Binder substitutions on the DUF1460 domain-containing protein, trial by trial

The target is the DUF1460 domain-containing protein; the sequence used may be one domain of it.

Target sequence: MKVKVWTVLFMSAYLTACAAPGPEKYQTIMDSVTAEKVNKIIRSDVIPSSGENHGEVISRVSSAFLGTPYQADTLIGGPDTPESLVVNFNGVDCFTLADYVEALTRSHDQKSFLHNLTEVRYTGGNVDYLSRRHFFSDWFATTPRNARDVTPDISPDYTTADKQLNRKPDGGEYIPGLGIHSRKINYIPGKAISQQVLDQMRNGDYVGVYSPLEGLDVSHVGIVVRHDGQVWFRNASSLAANRKVVDSPFLEYMRAKPGIVVLRAE

Starting binder, a minibinder of 83 residues: MSEQRKKLLFMMEVARELLENPEKYGIDDEEEEFLEFLLEDMEELERMMKDGNMSFRSFIAFLNLYSIVVMFFKKIIEKLAKK

Folding the sequences together gives this model.
Amino acid sequence: MKVKVWTVLFMSAYLTACAAPGPEKYQTIMDSVTAEKVNKIIRSDVIPSSGENHGEVISRVSSAFLGTPYQADTLIGGPDTPESLVVNFNGVDCFTLADYVEALTRSHDQKSFLHNLTEVRYTGGNVDYLSRRHFFSDWFATTPRNARDVTPDISPDYTTADKQLNRKPDGGEYIPGLGIHSRKINYIPGKAISQQVLDQMRNGDYVGVYSPLEGLDVSHVGIVVRHDGQVWFRNASSLAANRKVVDSPFLEYMRAKPGIVVLRAE
Amino acid sequence: MSEQRKKLLFMMEVARELLENPEKYGIDDEEEEFLEFLLEDMEELERMMKDGNMSFRSFIAFLNLYSIVVMFFKKIIEKLAKK
Repeated sequence: MKVKVWTVLFMSAYLTACAAPGPEKYQTIMDSVTAEKVNKIIRSDVIPSSGENHGEVISRVSSAFLGTPYQADTLIGGPDTPESLVVNFNGVDCFTLADYVEALTRSHDQKSFLHNLTEVRYTGGNVDYLSRRHFFSDWFATTPRNARDVTPDISPDYTTADKQLNRKPDGGEYIPGLGIHSRKINYIPGKAISQQVLDQMRNGDYVGVYSPLEGLDVSHVGIVVRHDGQVWFRNASSLAANRKVVDSPFLEYMRAKPGIVVLRAE
Repeated sequence: MSEQRKKLLFMMEVARELLENPEKYGIDDEEEEFLEFLLEDMEELERMMKDGNMSFRSFIAFLNLYSIVVMFFKKIIEKLAKK
């Protein structure tokens, strides 16, 4: 019963503008605290950075999220649930952190941020569950591109894996209805991360931790930042010891991992 | 019972043994505190697996946790082997 106000409003708009679909087809979910933070970050960290390198702005914007609580499953949508455009700066996971940071970096006000978020999070800017970029590599393999795969540019010692994305070991799909997608994933093995690799990392690079599972590309995502004379991995950590966005020393974090995938937004 | 859940239950059992006998295994206060947190994480994950309500994003987070626990146990084993 509580949905009737929105239904009536949607019905009225639909009847009046039969040939004008568009954003009324989905709800935007954003509380006033988050809206205020969006405006503050854009005013304080993005607008004053006009003319700076995109990666430098990413690094600055991402610092506003340090200490933000880890929260999984904040997005609303599923096989039987209409997708909403969710904005939640009170809690992030590794993917929503990356979405927000990239969308903010492109923005000059809240309205442009909401539009940019649809482009970053959804293939074609279409706010629906199956267009959501469920995999990190969707950032370079689907339109519009969020970032370029620079992994081969960073090291000649990269490896290419052939993936059947979305395939479970038992033959089902992780995301029902999305289908199985053949994809080539370039990664630098963790033990191949030399000082030369670290020197090629730029502020604002998005990094995924390579997963050897056939149906997955990565198991975690974060952002490269440089401070205090070293390279850090800024990430929304689910660990009870952290349970928030933290900076982990990059080399120590990654050298025992299967590998890294490096995406660069420009 | 899935193979992932069996591995998780085994890791939880090992963690409990280490926490019950820290001096026996050379576990210092900082390691003990970290392991208590890891056990908490493993217990929450086991509940999600048992209930069948693990989202795709939570499954991805499990893979990250698993690697951290394995690395921790490996470091403890290596420390004991040097005695």

Structures and outcomes alike are computed here: "better" and "worse" rest on predicted interface scores, and no affinity has been measured.

1. The first trial changes one residue of the starting design, in helix 2: D41V, a charged side chain replaced by a hydrophobic one of modest size. What happens to the predicted interface?

Result: the variant ranks worse, so the starting design remains the best design so far. Asp41 packs against the target's Leu239 and Ala240, hydrogen-bonds to the backbone of Ala240 and forms a salt bridge with the target's Arg243. Val41 is not placed reliably by the model, so its own contacts can't be read. A likely reason is the lost negative charge: valine can make neither the salt bridge nor the hydrogen bond.

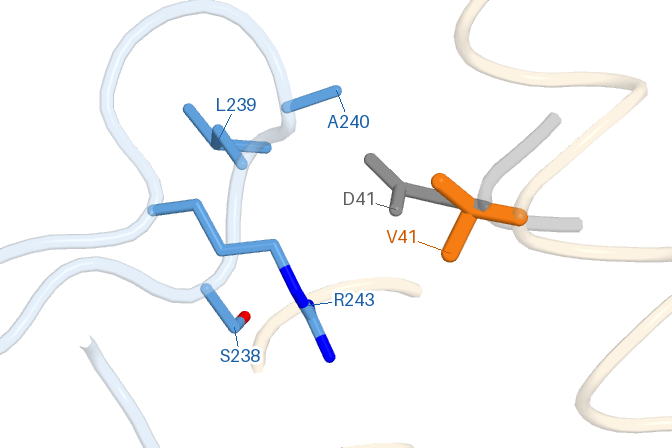
Close-up of D41V, with the old side chain in gray, the new one in orange and the target's Ser238, Leu239, Ala240 and Arg243 in blue. Dashes in these pictures mark polar contacts in a single prediction; a bond that most other predictions lack is treated as absent in the text.

2. Next comes E3A, in helix 1 near the start of the binder. It removes a negative charge and most of a side chain. Does the interface notice?

Result: there is almost no change in the score, and the starting design is kept. Glu3 has no lasting contact with the target, and neither does Ala3. The simplest inference is that this position lies too far from the target for its side chain to matter much to the predicted interface.

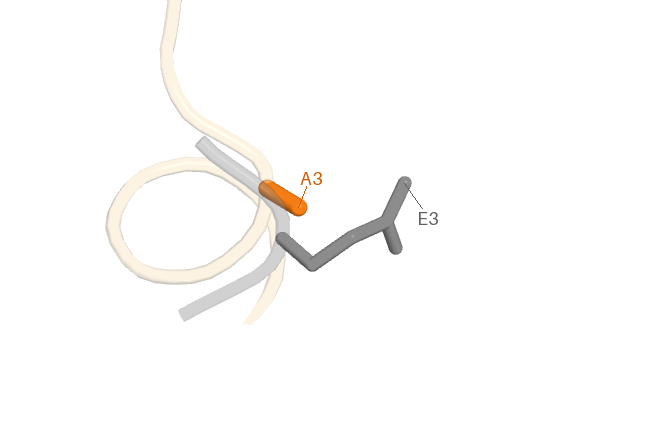
Close-up of E3A, where no target residue is near enough to be drawn.

3. The third trial moves to helix 3 with I60N, which exchanges a branched hydrophobic side chain for a short polar one. How does position 60 take it?

Result: predicted affinity is far lower, and the substitution is dropped. Ile60 packs against the target's Leu216 and Ser219. For Asn60 the model gives no dependable placement, so no replacement contacts can be claimed. Asparagine is polar and fairly short, and may be unable to make up for the hydrophobic packing that leaves with isoleucine.

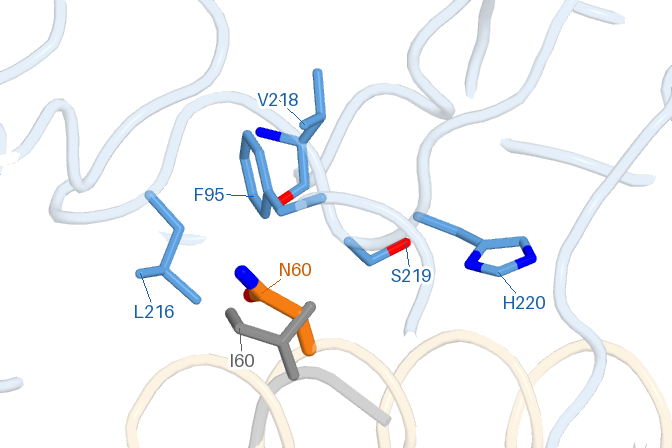
Close-up of I60N beside the target's Phe95, Leu216, Val218, Ser219 and His220.

4. The same position is changed again, still from the starting design: I60Q. Glutamine carries the same amide group as asparagine on a chain one carbon longer. Does that extra length alter the answer?

Result: the variant scores far above the starting design and becomes the best design so far. Gln60 still packs against the target's Ser219, and its side chain now hydrogen-bonds to the backbone of the target's Val218. Elsewhere, the binder's Phe59 gains packing on the target's Leu216, while Ser58 loses a hydrogen bond to the target's Asp73. The inference is that a longer, unbranched side chain reaches this surface in a way that asparagine does not.

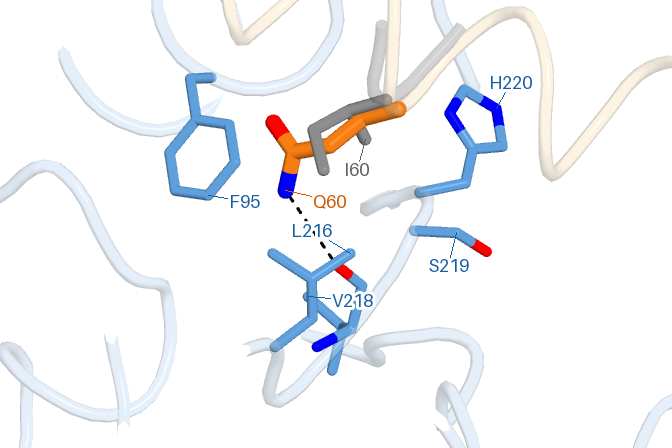
Close-up of I60Q beside the target's Phe95, Leu216, Val218, Ser219 and His220.

5. With Gln60 in place, three substitutions arrive together: F37A/F56Y/A61I. The first, in helix 2, removes an aromatic ring; the second, in helix 3, adds a hydroxyl to one; the third, also in helix 3, enlarges a small side chain. What is their joint effect?

Result: the modelled interaction gets far weaker, and the best design so far is unchanged. Phe37 packs against the target's Ala240 and Ala241. Phe56 packs against the target's Phe135, Tyr174, Ile175 and Leu216, while Ala61 sits only at the fringe of the target's Tyr70, Ser219 and Ser238. None of the three new side chains is modelled with confidence. Lost packing at position 37 may contribute, but the trial can't divide the blame.

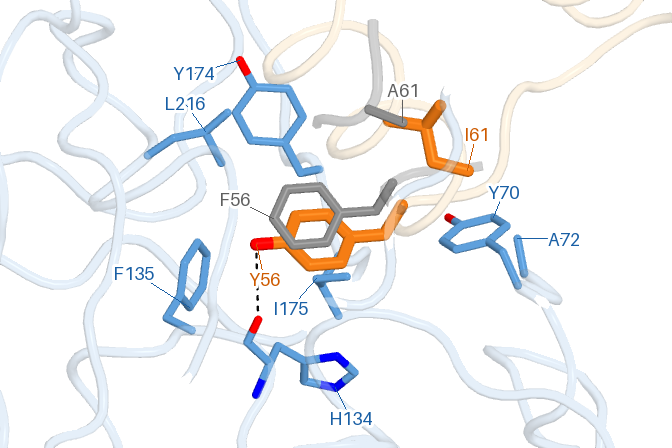
Close-up of F56Y and A61I beside the target's Tyr70, Ala72, His134, Phe135, Tyr174, Ile175 and Leu216.

6. Another triple follows: F37D/F59N/Q60M. It puts a negative charge at position 37 in helix 2, a small polar side chain at position 59 in helix 3, and a long hydrophobic one at position 60. Can the interface absorb all three?

Result: this combination is predicted to impair binding badly, and it is not carried forward. Asp37 still touches the target's Ala240 and Ala241, as Phe37 does. Asn59 keeps only Tyr174 of the three target residues that Phe59 packs against, losing Leu213 and Leu216. Met60 gives up the hydrogen bond to the backbone of Val218 but packs on the target's Phe95 and Ser219. Two further contacts disappear: Phe34 with the target's Ala241, and Arg57 with the backbone of the target's His134. Smaller, more polar side chains at 37 and 59 plausibly bury less hydrophobic surface, though no single substitution can be held responsible.

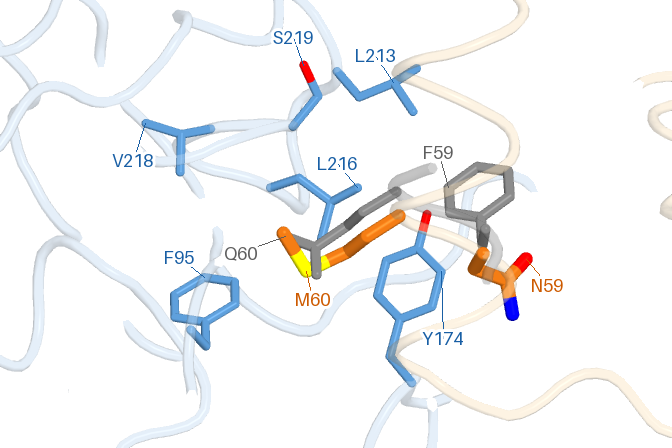
Close-up of Q60M and F59N beside the target's Phe95, Tyr174, Leu213, Leu216, Val218 and Ser219.

7. Now a single substitution in helix 3, F56L, trades an aromatic ring for a smaller aliphatic side chain. Is the ring needed?

Result: the variant ranks level with the best design so far, which is kept. Leu56 retains packing on the target's Phe135, Tyr174 and Ile175 and loses only Leu216 from the set that Phe56 touches. Glu40, in helix 2, also loses its packing on the target's Ala240. Since leucine is hydrophobic too, it can presumably fill most of the same role.

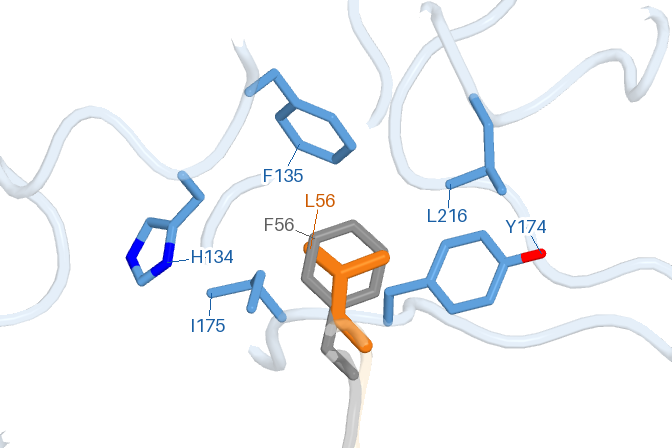
Close-up of F56L beside the target's His134, Phe135, Tyr174, Ile175 and Leu216.

8. N64Q, further along helix 3, keeps the amide and lengthens the chain by one carbon. Is the longer version as good here?

Result: predicted affinity is lower, and Asn64 stays. Asn64 packs against the target's His220 and hydrogen-bonds to the target's Tyr253. Gln64 still packs on His220 and hydrogen-bonds to it, but the link to Tyr253 is gone. The extra length may carry the amide away from Tyr253; one hydrogen bond has replaced another, so the count of bonds alone does not explain the drop.

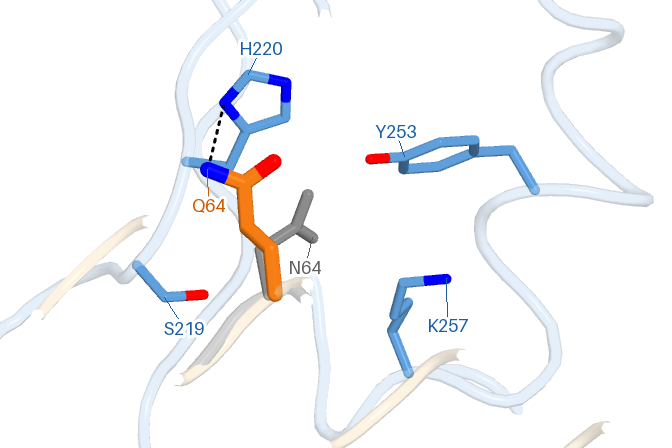
Close-up of N64Q beside the target's Ser219, His220, Tyr253 and Lys257.

9. Near the far end of helix 3, M71E replaces a hydrophobic side chain with a negatively charged one. How does the target's surface receive the charge?

Result: the variant ranks better and becomes the best design so far, now carrying Gln60 and Glu71. Met71 packs against the target's Ala256. Glu71 keeps that packing and adds a salt bridge with the target's Lys257. Opposite charges attract, which offers a straightforward inference for the gain.

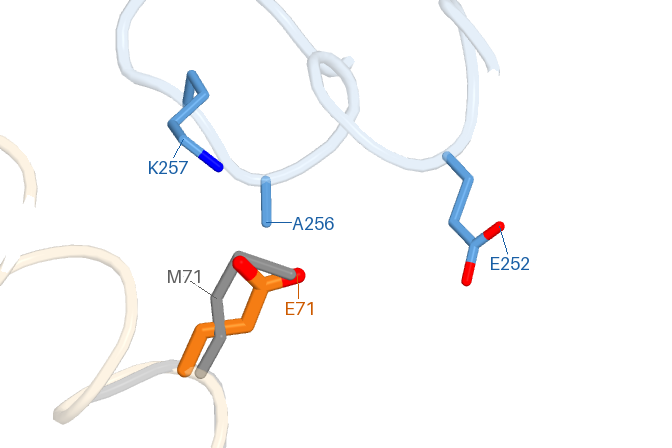
Close-up of M71E beside the target's Glu252, Ala256 and Lys257.

10. E3A returns, this time in the design with Gln60 and Glu71. Does the new background change what position 3 does?

Result: the score barely moves, and the best design so far keeps Glu3. Neither side chain has a stable contact with the target, just as in the original background. Distance from the target remains the likely explanation.

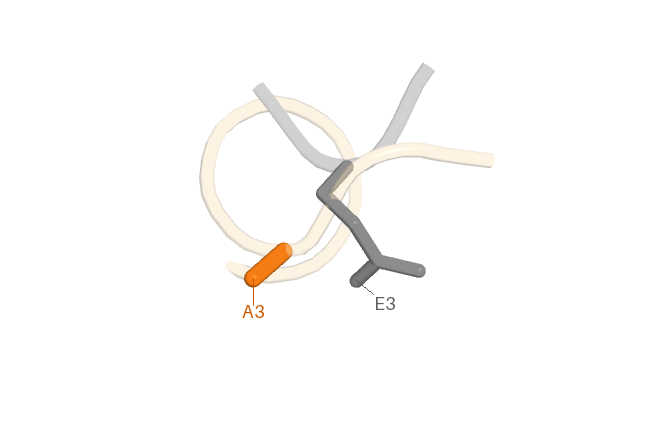
Close-up of E3A in the newer background, again with no target residue near enough to be drawn.

11. Three substitutions come together: L38D/D41S/S67V. In helix 2, position 38 gains a negative charge and position 41 loses one; in helix 3, position 67 turns from polar to hydrophobic. Where does that leave the interface?

Result: the triple scores far below the best design so far, which stands. Leu38 has only slight contact with the target's Leu239, and Ser67 only slight contact with Lys257. Asp41 does more, packing on Leu239 and Ala240, hydrogen-bonding to the backbone of Ala240 and pairing with Arg243. All three replacements are modelled too uncertainly for their contacts to be read. Loss of the charge at position 41 is a plausible contributor, but it is not isolated here.

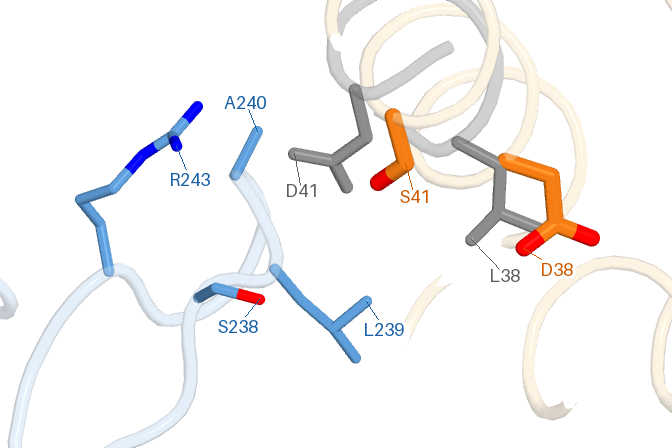
Close-up of D41S and L38D, the variant laid onto the earlier design's pose, beside the target's Ser238, Leu239, Ala240 and Arg243.

12. Another triple, all in helix 3: F56L/A61V/I68H. Leucine replaces phenylalanine, valine enlarges an alanine, and histidine brings a polar aromatic ring in place of isoleucine. What do they do as a set?

Result: the set is predicted to improve binding, and all three substitutions are carried forward. Leu56 packs on the target's His134, Phe135, Tyr174 and Ile175. Val61, like Ala61, has only marginal contact. His68 keeps the packing on Leu239 that Ile68 has, and adds both packing and a hydrogen bond to the target's Tyr253. Phe72 gains packing on Leu239. There are losses too: Phe34 with Ala241, Asp41 with Arg243, and Ser55 with Asp73. The new polar and aromatic contact at position 68 may help, yet the gain belongs to the set.

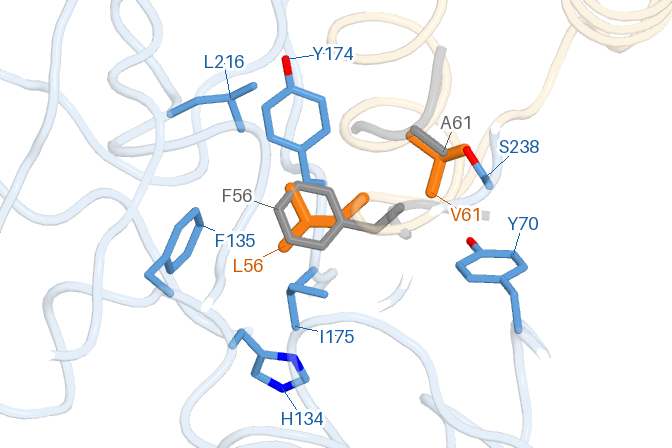
Close-up of F56L and A61V beside the target's Tyr70, His134, Phe135, Tyr174, Ile175, Leu216 and Ser238.

13. S67W puts the bulkiest natural side chain in place of a small one in helix 3. Does more surface mean a better interface?

Result: the variant scores below the best design so far and is set aside. Ser67 has little contact with the target's Lys257, whereas Trp67 packs on both Lys257 and Pro258. Phe34, Asp41 and Leu63 also gain contacts, with the target's Ala241, Arg243 and Ser219. Against that, Leu56 loses His134 and Phe72 loses Leu239. Tryptophan's bulk may disturb its neighbors, but the contacts do not settle the matter.

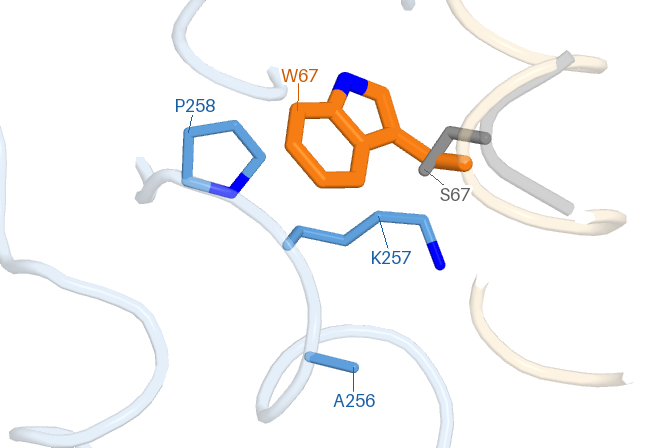
Close-up of S67W beside the target's Ala256, Lys257 and Pro258.

14. F59H, in helix 3, keeps an aromatic ring but makes it smaller and more polar. Can histidine stand in for phenylalanine?

Result: predicted affinity is about equal, and Phe59 is retained. Phe59 packs against the target's Tyr174, Leu213 and Leu216. His59 gives up both leucines, packs on Pro169 and Tyr174, and hydrogen-bonds to Tyr174. Polar contact may roughly offset the lost hydrophobic packing. Other contacts shift as well, including a regained salt bridge between Asp41 and the target's Arg243 and the loss of Phe72 from Leu239.

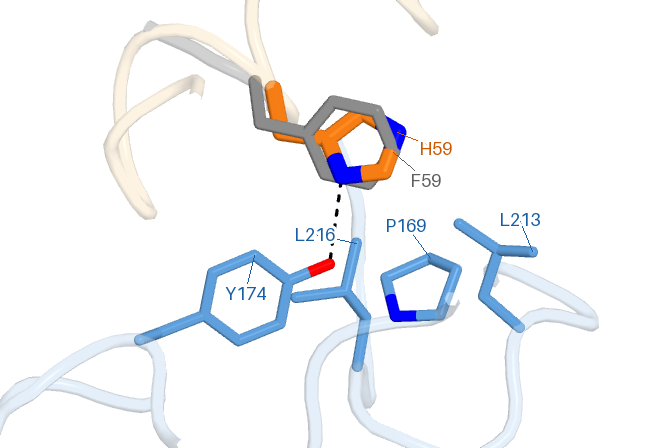
Close-up of F59H beside the target's Pro169, Tyr174, Leu213 and Leu216.

15. D41N, in helix 2, is a narrow test: nearly the same size and still polar, but without the negative charge. Is polarity enough?

Result: the modelled interaction becomes far weaker, and Asp41 stays. In this background Asp41 packs on the target's Leu239 and Ala240 and hydrogen-bonds to the backbone of Ala240. Asn41 has no trustworthy placement. The charge itself seems to matter, even though no salt bridge with Arg243 is seen in the best design so far.

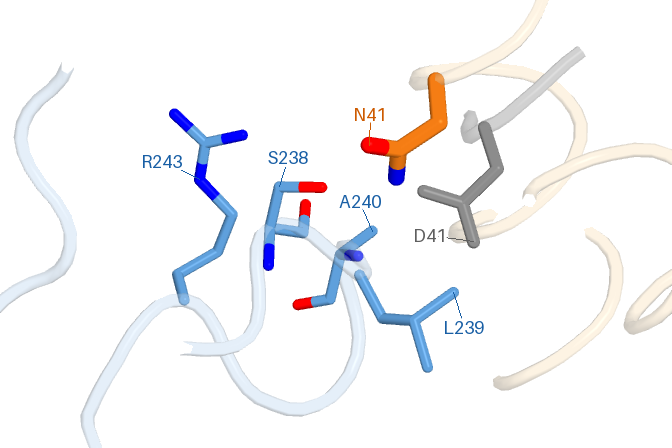
Close-up of D41N, the variant laid onto the earlier design's pose, beside the target's Ser238, Leu239, Ala240 and Arg243.

16. Q60M, in helix 3, swaps a long polar side chain for a long hydrophobic one, this time on its own. Does position 60 need the amide?

Result: the two rank about the same, and Gln60 is kept. Met60 loses the hydrogen bond to the backbone of the target's Val218 but packs on Phe95, Leu216 and Ser219, while Phe59 loses Leu216. Added hydrophobic packing may compensate for the missing hydrogen bond; length without branching is what the two side chains share.

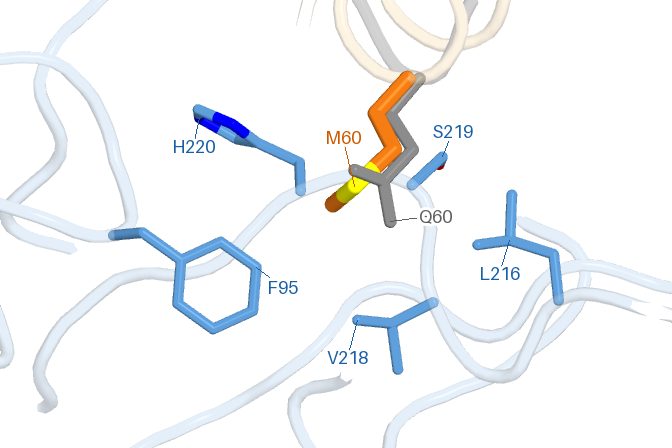
Close-up of Q60M beside the target's Phe95, Leu216, Val218, Ser219 and His220.

The overall best is the design reached with F56L/A61V/I68H, which also carries I60Q and M71E. It is predicted to be far better than the starting design.

Final binder: MSEQRKKLLFMMEVARELLENPEKYGIDDEEEEFLEFLLEDMEELERMMKDGNMSLRSFQVFLNLYSHVVEFFKKIIEKLAKK

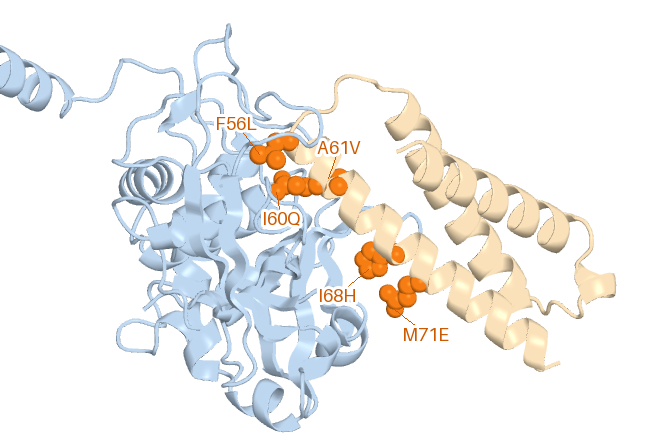
The whole final complex, with the target in pale blue, the binder in pale orange and the side chains that differ from the start as orange spheres.

What, then, does this target want from a binder? The predictions favor two helices working together. In helix 2, position 41 calls for aspartate: valine and asparagine each rank lower alone, and serine does so in company. Phe37 packs on the target's Ala240 and Ala241, and is best left hydrophobic, though its replacements were only tried alongside others.

In helix 3, position 56 accepts phenylalanine or leucine against the target's Phe135, Tyr174 and Ile175. Position 59 accepts phenylalanine or histidine beside Tyr174. Position 60 favors a long, unbranched side chain, glutamine or methionine, over isoleucine and especially asparagine. Position 64 prefers asparagine to the longer glutamine. Histidine at 68 can reach Tyr253, but its benefit is known only as part of a set. Glutamate at 71 suits Lys257. Arg57, Leu63 and Phe72 also make contacts in the final model, but were never varied.

The main things to avoid are losing the negative charge at 41, placing a short amide at 60, and forcing tryptophan into 67, where added contact does not bring a better score. Position 3 has little influence either way.